Mutating a Minibinder Against Petunia Chalcone Isomerase B

The target is chalcone–flavanone isomerase B, an enzyme of flavonoid biosynthesis in Petunia hybrida. The site considered here spans strands, loops and part of a helix, and consists of nonpolar side chains bordered by charged and polar ones.

Target sequence: MSPSVSVTKVQVENYVFPPTVKPPASTKTLFLGGAGHRGLDVEGKFVKFTVIGVYLEESAVQFLAPKWKGKSAEELIHSVDFFRDIVTGPFEKFTRVRFILPLTGKQFSEKVAENCVAHWKATGTYSDAGSRAIEKFLNVVKSETFLPGASILFTQSPLGSLTISFTKDDSISEAGNAVIENKQFSEAVLETIIGEHGVSPAAKCSIAARMSELFKNSLF

Starting minibinder, 85 residues: GYRLETLSEERLDDGELRSRYRLINEDTGETSEHTVDLIGGEMPRAIYEMAERVDADDTLTAKEKEDYYYVYMVLQEQYFDKMFP

Folding the sequences together gives this model.
């Protein structure tokens, strides 16, 4: 039996991401791969509007270590393939997006959809099935209001389903609010956060540093 | 949904814009009044800075913060593309 993964919690702004979580609609406990803010520069001020935690199934360490053990955090953060291997890896992922500034569900979901479509067009993988998954995603999320402290939660099955959940506080429900059965979309959601053009360089830095340390303890 | 009625606007000595709004819950008809000081006077940055001050203000109740968050959300609609490229 492989050693269990042990990681520390991460505080981003005023929010704490615990070291482990059992996602909505999941039977597994996942560990915190990393966490970071999402922001943008507005007229010379860097404005942070969400904080994002990415959790991985423990098997991710065994899966990733053969290729990535021995790489420094600096080498990992600069490797597009490292994050792509996380996004497409055959393990469960869970992403918690906590809002620091208020957004409507319409505003949030349209930008996620826009980024997913941009990714598919850039990789030549845009499809009718992806478009239908986006329409369902937009309909699920558009009526929500995300006040500070609220979350949208993504449970990402390696078999290609995405469970979407909403909370107004620190809680995590046992069941999701909706399920989208599309592997391409489930992967795209995470790709738009930590992929090549991902919206959270801070989360990518956190993941690279923490996974580099975990690989040092790997038996591979 | 929520709507704002502008009750007054005043440019302060330090360059801040002080606006008074009536926040209207269109589903219930419930209203409340709020004063917003937009530091720097420039949109959309001033709206972000107002929201950050509200979030950090431990003297506000949860209800008061919620009302200000809705004021923020209505104000930022016209600048959404600048906030989310």
């Amino acid at each position: 039996m492989s050693p269990s993964v042990s990681v520390t919690k991460v505080q981003v702004e005023n929010y704490v991401f615990p070291p482990t979580v059992k996602p909505p609609a999941s039977t597994k406990t996942l560990f915190l791969g990393g966490a970071g803010h999402r922001g943008l520069d507005v007229e010379g001020k860097f404005v942070k509007f969400t904080v994002i935690g990415v959790y991985l199934e423990e098997s991710a360490v065994q899966f990733l270590a053969p290729k990535w053990k021995g790489k420094s955090a600096e080498e990992l953060i600069h490797s597009v393939d490292f994050f792509r291997d996380i996004v497409t890896g055959p393990f469960e992922k869970f992403t918690r997006v906590r809002f620091i500034l208020p957004l409507t569900g319409k505003q949030f979901s349209e930008k996620v959809a826009e980024n997913c479509v941009a990714h598919w067009k850039a990789t030549g993988t845009y499809s009718d099935a992806g478009s239908r998954a986006i329409e369902k995603f937009l309909n699920v999320v558009k009526s929500e209001t995300f006040l500070p402290g609220a979350s949208i939660l993504f449970t990402q099955s390696p078999l290609g389903s995405l469970t979407i959940s909403f909370t107004k506080d620190d809680s995590i429900s046992e069941a999701g609010n909706a399920v989208i059965e599309n592997k391409q979309f489930s992967e795209a959601v995470l790709e738009t956060i930590i992929g090549e053009h991902g919206v959270s360089p801070a989360a990518k830095c956190s993941i690279a540093a923490r996974m580099s340390e975990l690989f040092k303890n790997s038996l591979f | 949904g929520y709507r704002l009625e502008t009750l007054s606007e005043e440019r302060l000595d330090d360059g801040e814009l002080r606006s008074r709004y009536r926040l209207i819950n269109e589903d219930t008809g419930e209203t409340s009044e709020h004063t917003v000081d937009l530091i720097g006077g420039e949109m959309p940055r001033a709206i972000y800075e107002m929201a950050e001050r509200v979030d950090a203000d431990d003297t506000l109740t949860a209800k008061e913060k919620e009302d200000y968050y809705y004021v923020y959300m209505v104000l930022q609609e016209q600048y959404f593309d600048k906030m989310f490229p």

The binder presents two helices to this site. On the first, Arg45, Tyr48 and Glu52 face the region around target Val42, Glu43, Lys45 and Val47. On the second, Tyr69, Tyr70, Tyr72 and Met73 cover the target loops bearing Pro102 and Thr145, while Gln76 and Phe80 reach target Gln107. Phe84, in the binder's tail, rests against target Phe49, Leu103 and Lys111.

All structures here are models, and all effects on binding are computed estimates that no experiment has checked. Each mutant is made from, and compared with, the best binder so far, called the parent.

Arg45→Gln/Tyr48→Gln/Phe80→Leu is strongly disfavored by the calculation. In the parent, Arg45 hydrogen-bonds to the backbone of target Glu43, Tyr48 lies against target Val42, Val47 and Leu101, and Phe80 meets target Gln107 and Lys111. The mutant cannot be placed reliably on the target, so its contacts are unknown. Removing both aromatic rings may cost too much nonpolar surface, but no single mutation can be blamed.

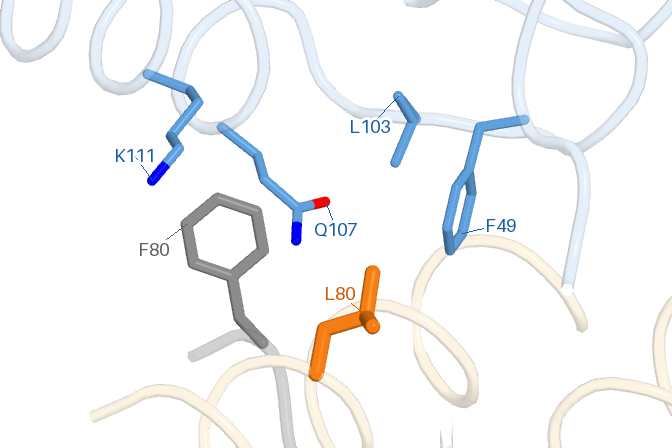
Phe80→Leu near target Phe49, Leu103, Gln107 and Lys111, with the old side chain gray, the new one orange and target residues blue. Dashes in these pictures mark polar contacts in a single prediction; the discussion ignores those that don't recur across predictions.

Met73→Phe is predicted to diminish binding. Methionine touches target Pro102, Leu103 and Thr145, and phenylalanine also reaches target Thr104 and Leu147. However, binder Glu66 and Tyr70 lose their contacts with target Leu147 and Thr145, and binder Phe80 leaves target Lys111. The rigid ring probably gains its contacts at its neighbors' expense.

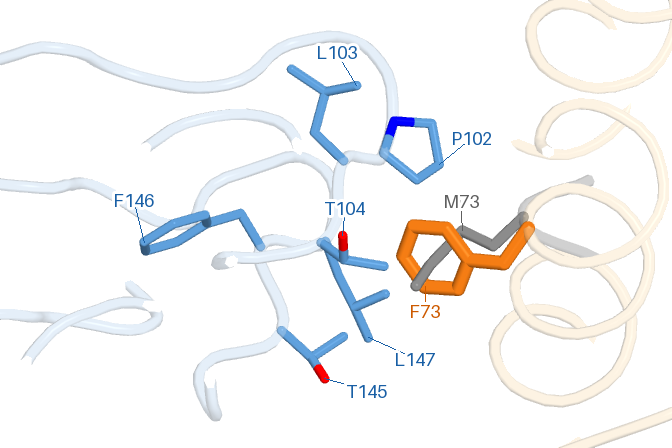
Met73→Phe among target Pro102, Leu103, Thr145 and Leu147.

With Arg45→Tyr/Phe84→Ile, predicted binding is weaker. Tyr45 lies against target Lys45 and Val47 but lacks arginine's hydrogen bond to target Glu43. Ile84 still touches target Phe49 and Leu103 but gives up the packing and backbone hydrogen bond with target Lys111. The salt bridge from binder Glu52 to target Lys45 also disappears, and a new one from binder Glu42 apparently does not offset these losses.

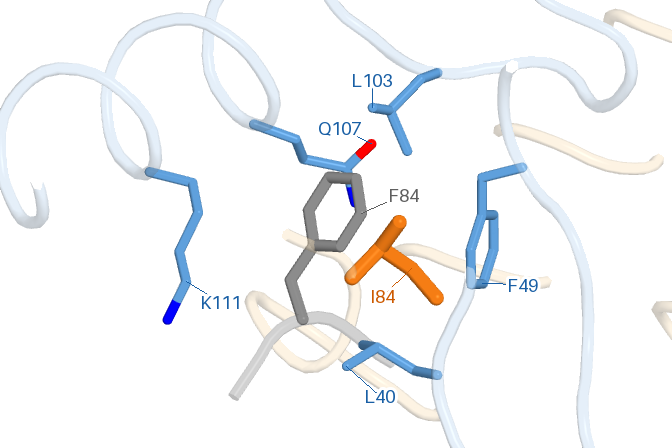
Phe84→Ile beside target Phe49, Leu103 and Lys111.

Tyr70→Phe/Tyr72→Ile leaves predicted affinity essentially unchanged, so the starting design remains the parent. Position 70 still meets target Thr145, and position 72 still meets target Pro102, with gains and losses elsewhere. Neither the hydroxyl of Tyr70 nor the ring of Tyr72 seems essential in this background.

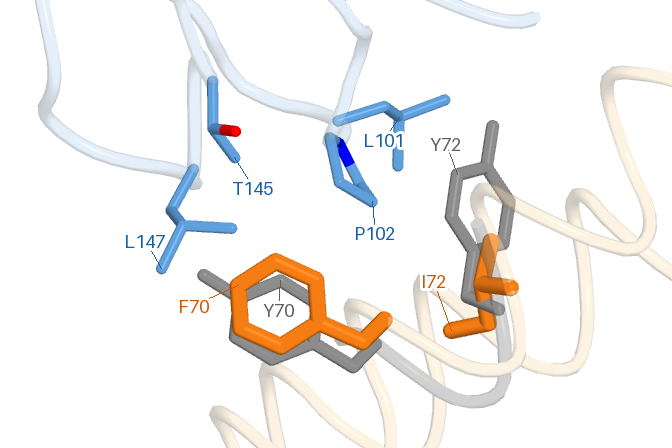
Tyr70→Phe and Tyr72→Ile with target Leu101, Pro102, Thr145 and Leu147.

Tyr48→Val/Ala51→Phe/Phe80→Arg is a much better predicted binder and becomes the parent. On the first helix, Ala51 only grazes target Leu101, whereas Phe51 lies against target Leu101, Pro102 and Pro148. Proline rings are good partners for an aromatic face. The smaller Val48 keeps contact with target Val47 and may leave room for the new ring. On the second helix, Arg80 forms a salt bridge with target Glu110, although it also approaches the like charge of target Lys106, and binder Glu77 gains a hydrogen bond to target Gln107. The credit belongs to the mutations as a set.

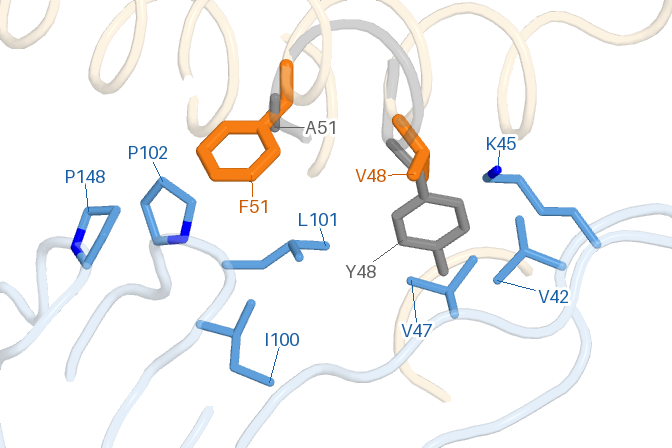
Tyr48→Val and Ala51→Phe facing target Val47, Leu101, Pro102 and Pro148.

For Arg45→Leu/Phe51→Lys, predicted affinity decreases. Lys51 reaches the same nonpolar residues as phenylalanine and adds a hydrogen bond to the backbone of target Ile100, but bringing a charge into such surroundings is probably costly. Leu45 stays against target Lys45 and gains a backbone hydrogen bond to target Glu43, while the salt bridge to that lysine passes from binder Glu52 to Glu49.

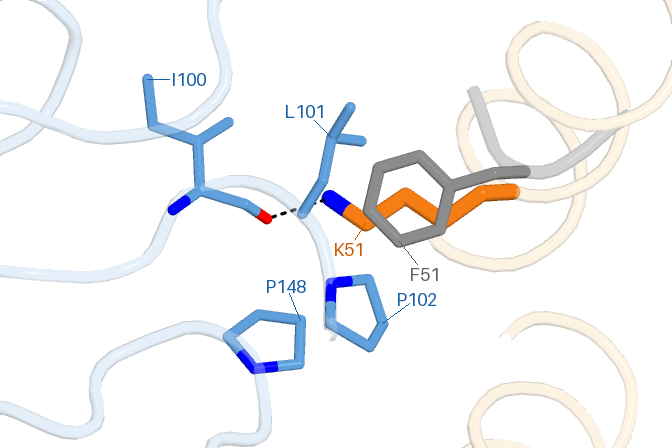
Phe51→Lys with target Ile100, Leu101, Pro102 and Pro148.

Arg45→Leu/Phe51→Tyr is also disfavored by the calculation. Tyr51 preserves the ring's contacts and hydrogen-bonds to the backbone of target Ile100, and Leu45 again bonds through its backbone to target Glu43. A new hydrogen bond need not repay the cost of stripping water from a polar group. Because this mutant and the previous one share Leu45, however, the leucine could equally explain both outcomes.

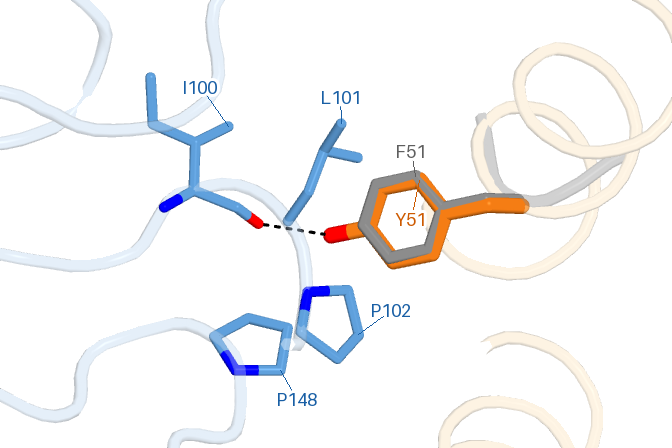
Phe51→Tyr with target Ile100, Leu101, Pro102 and Pro148.

Arg45→Ile/Met73→Leu is predicted to boost binding slightly, and both mutations are carried forward. Ile45 keeps arginine's contact with target Lys45 and adds target Val42, a suitable partner for a branched hydrocarbon. Leu73 retains target Pro102 and Leu103 but releases target Thr145, while binder Tyr70 gains target Leu147. Leucine may fit here without the crowding suspected for phenylalanine.

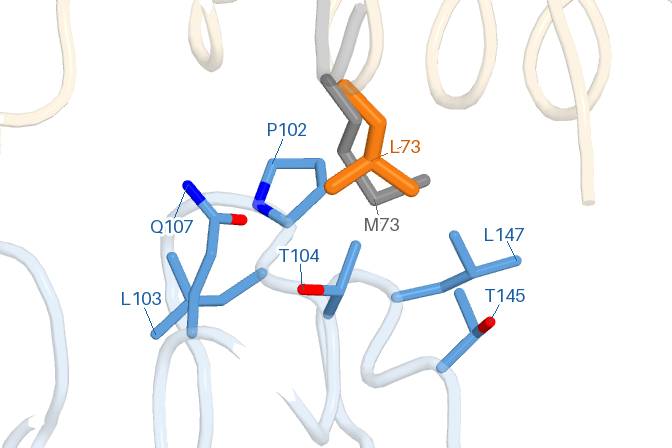
Met73→Leu near target Pro102, Leu103 and Thr145.

Phe51→Ala/Arg80→Phe makes little difference to predicted binding and is not retained. Alanine gives up nearly all the packing around target Leu101, Pro102 and Pro148. Phe80 trades the salt bridge with target Glu110 for contact with target Leu103, Gln107 and Lys111, and binder Met83 picks up target Val42 and Phe49. Gains in one region may balance losses in the other, which cautions against treating Phe51 as indispensable.

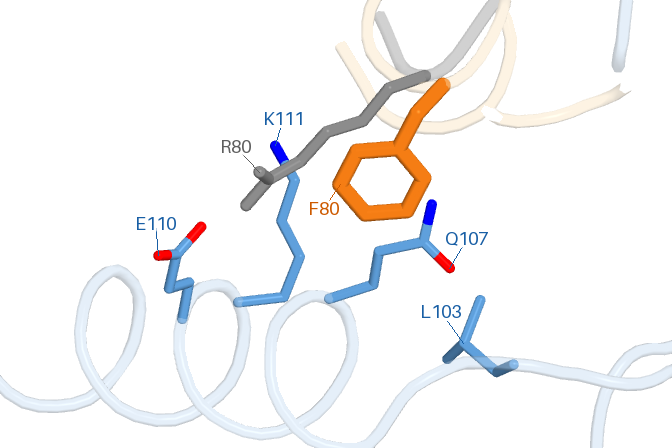
Arg80→Phe beside target Leu103, Gln107, Glu110 and Lys111.

With Glu77→Asn, predicted affinity increases, giving a new parent. Both side chains hydrogen-bond from the second helix to target Gln107. The shorter asparagine no longer presses against that glutamine, which now also touches binder Phe84. This mutation stands alone and can take the credit; a compact, neutral amide plausibly makes the bond at a lower desolvation cost than a carboxylate.

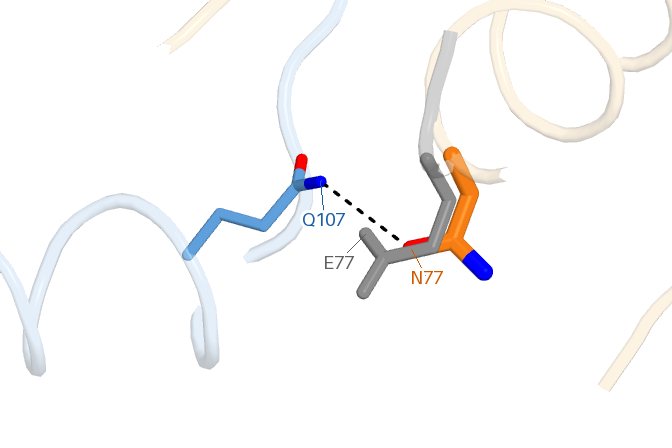
Glu77→Asn opposite target Gln107.

Asn77→Asp/Arg80→Phe is a slightly poorer predicted binder. Asp77 keeps the hydrogen bond to target Gln107. Arg80 only skims that residue in the current parent, whereas Phe80 settles against target Leu103, Gln107 and Lys111. The added packing brings no net benefit, perhaps because a charge returns to position 77, although binder Tyr69 also loses contact with target Pro102.

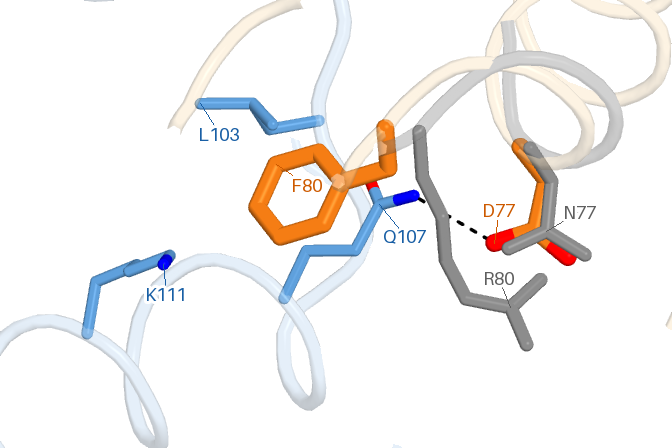
Asn77→Asp and Arg80→Phe with target Leu103, Gln107 and Lys111.

Tyr70→Trp/Tyr72→Met is predicted to diminish binding greatly. Position 70 shifts from target Leu147 to Thr145, while Met72 touches target Leu101 and Pro102 as tyrosine does. Farther away, binder Glu49 loses its salt bridge with target Lys45, and binder Gln76 its hydrogen bond to target Gln107. The bulky indole may disturb the seating of the helices, but the contacts do not fully explain so large an effect.

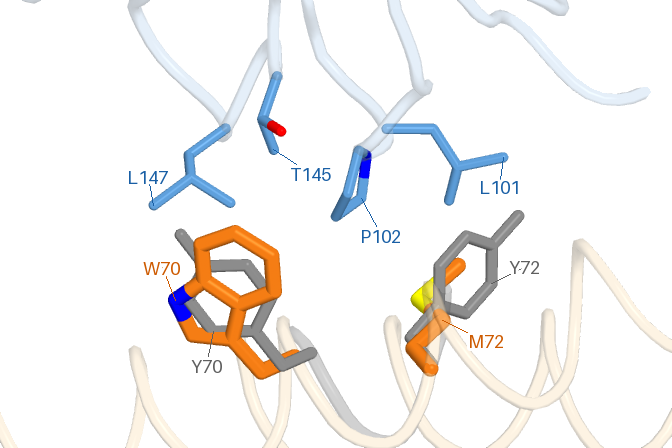
Tyr70→Trp and Tyr72→Met with target Leu101, Pro102, Thr145 and Leu147.

For Glu42→Asp/Ile45→Leu/Glu52→Gln, predicted binding is weaker. Asp42, in a binder loop, still holds a negative charge near target Glu43. Leu45 touches target Lys45 but lacks the contact that isoleucine makes with target Glu43 in this parent. Gln52 forfeits the salt bridge to target Lys45 and finds no lasting partner. Either loss could contribute.

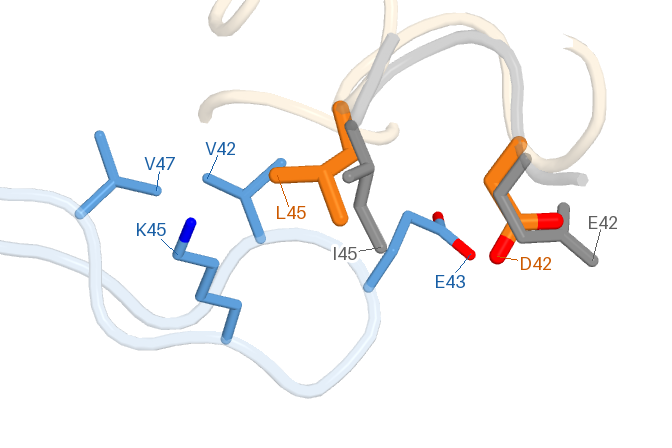
Glu42→Asp and Ile45→Leu near target Val42, Glu43, Lys45 and Val47.

Glu16→Thr/Glu42→Asn is favored by the calculation and is kept. Position 16, on a binder strand, has no consistent contact with the target before or after. Asn42 stays against target Glu43 and replaces the repulsion between carboxylates with a hydrogen bond. This is the likelier source of the gain, though an indirect effect of Thr16 cannot be excluded.

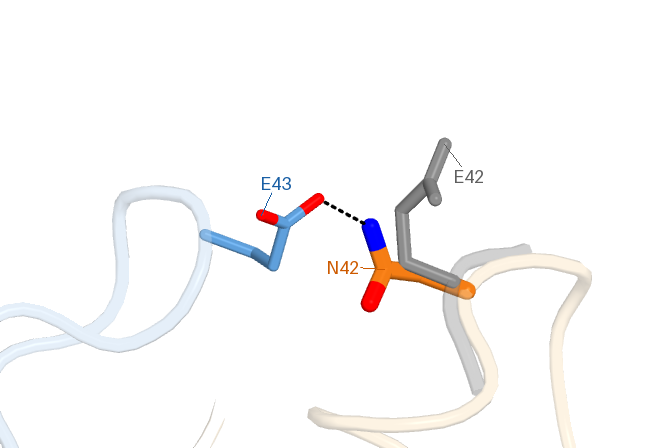
Glu42→Asn beside target Glu43.

This mutant is the best of the series, with a confidently modeled interface and much stronger predicted binding than the starting design. It carries Glu16→Thr/Glu42→Asn/Arg45→Ile/Tyr48→Val/Ala51→Phe/Met73→Leu/Glu77→Asn/Phe80→Arg.

Final sequence: GYRLETLSEERLDDGTLRSRYRLINEDTGETSEHTVDLIGGNMPIAIVEMFERVDADDTLTAKEKEDYYYVYLVLQNQYRDKMFP

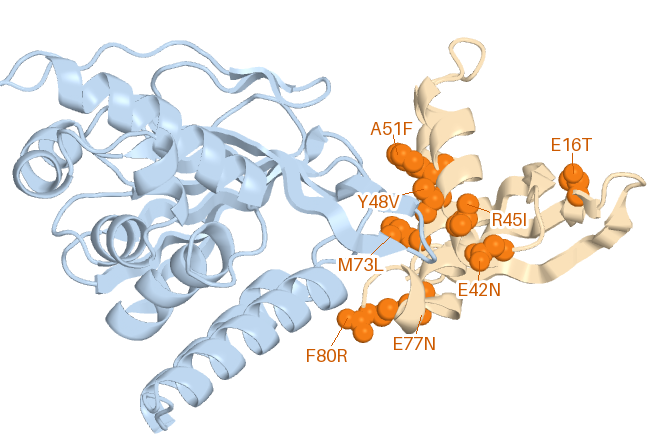
The final complex, with the target pale blue, the binder pale orange and side chains that differ from the start as orange spheres.

Against this target, the predictions favor a nonpolar center. Binder Phe51, Tyr69, Tyr70, Tyr72 and Leu73 cover the target loops around Pro102 and Leu147, with binder Val48 on target Val47 and binder Phe84 on target Phe49 and Leu103. At the rim, they favor isoleucine at binder position 45, glutamates at 49 and 52 to pair with target Lys45, and neutral amides for hydrogen bonding: Asn42 toward target Glu43, and Gln76 and Asn77 toward target Gln107.

The clearest choices to avoid in the binder are phenylalanine at 73 and glutamate at 77. Mutations tested only in combination also argue against an acid at 42, leucine at 45, a polar tip at 51, isoleucine at 84, and tryptophan at 70 paired with methionine at 72. Overall, the calculation tends to prefer side chains that suit the local polarity and leave their neighbors' contacts in place over those that merely touch more of the target.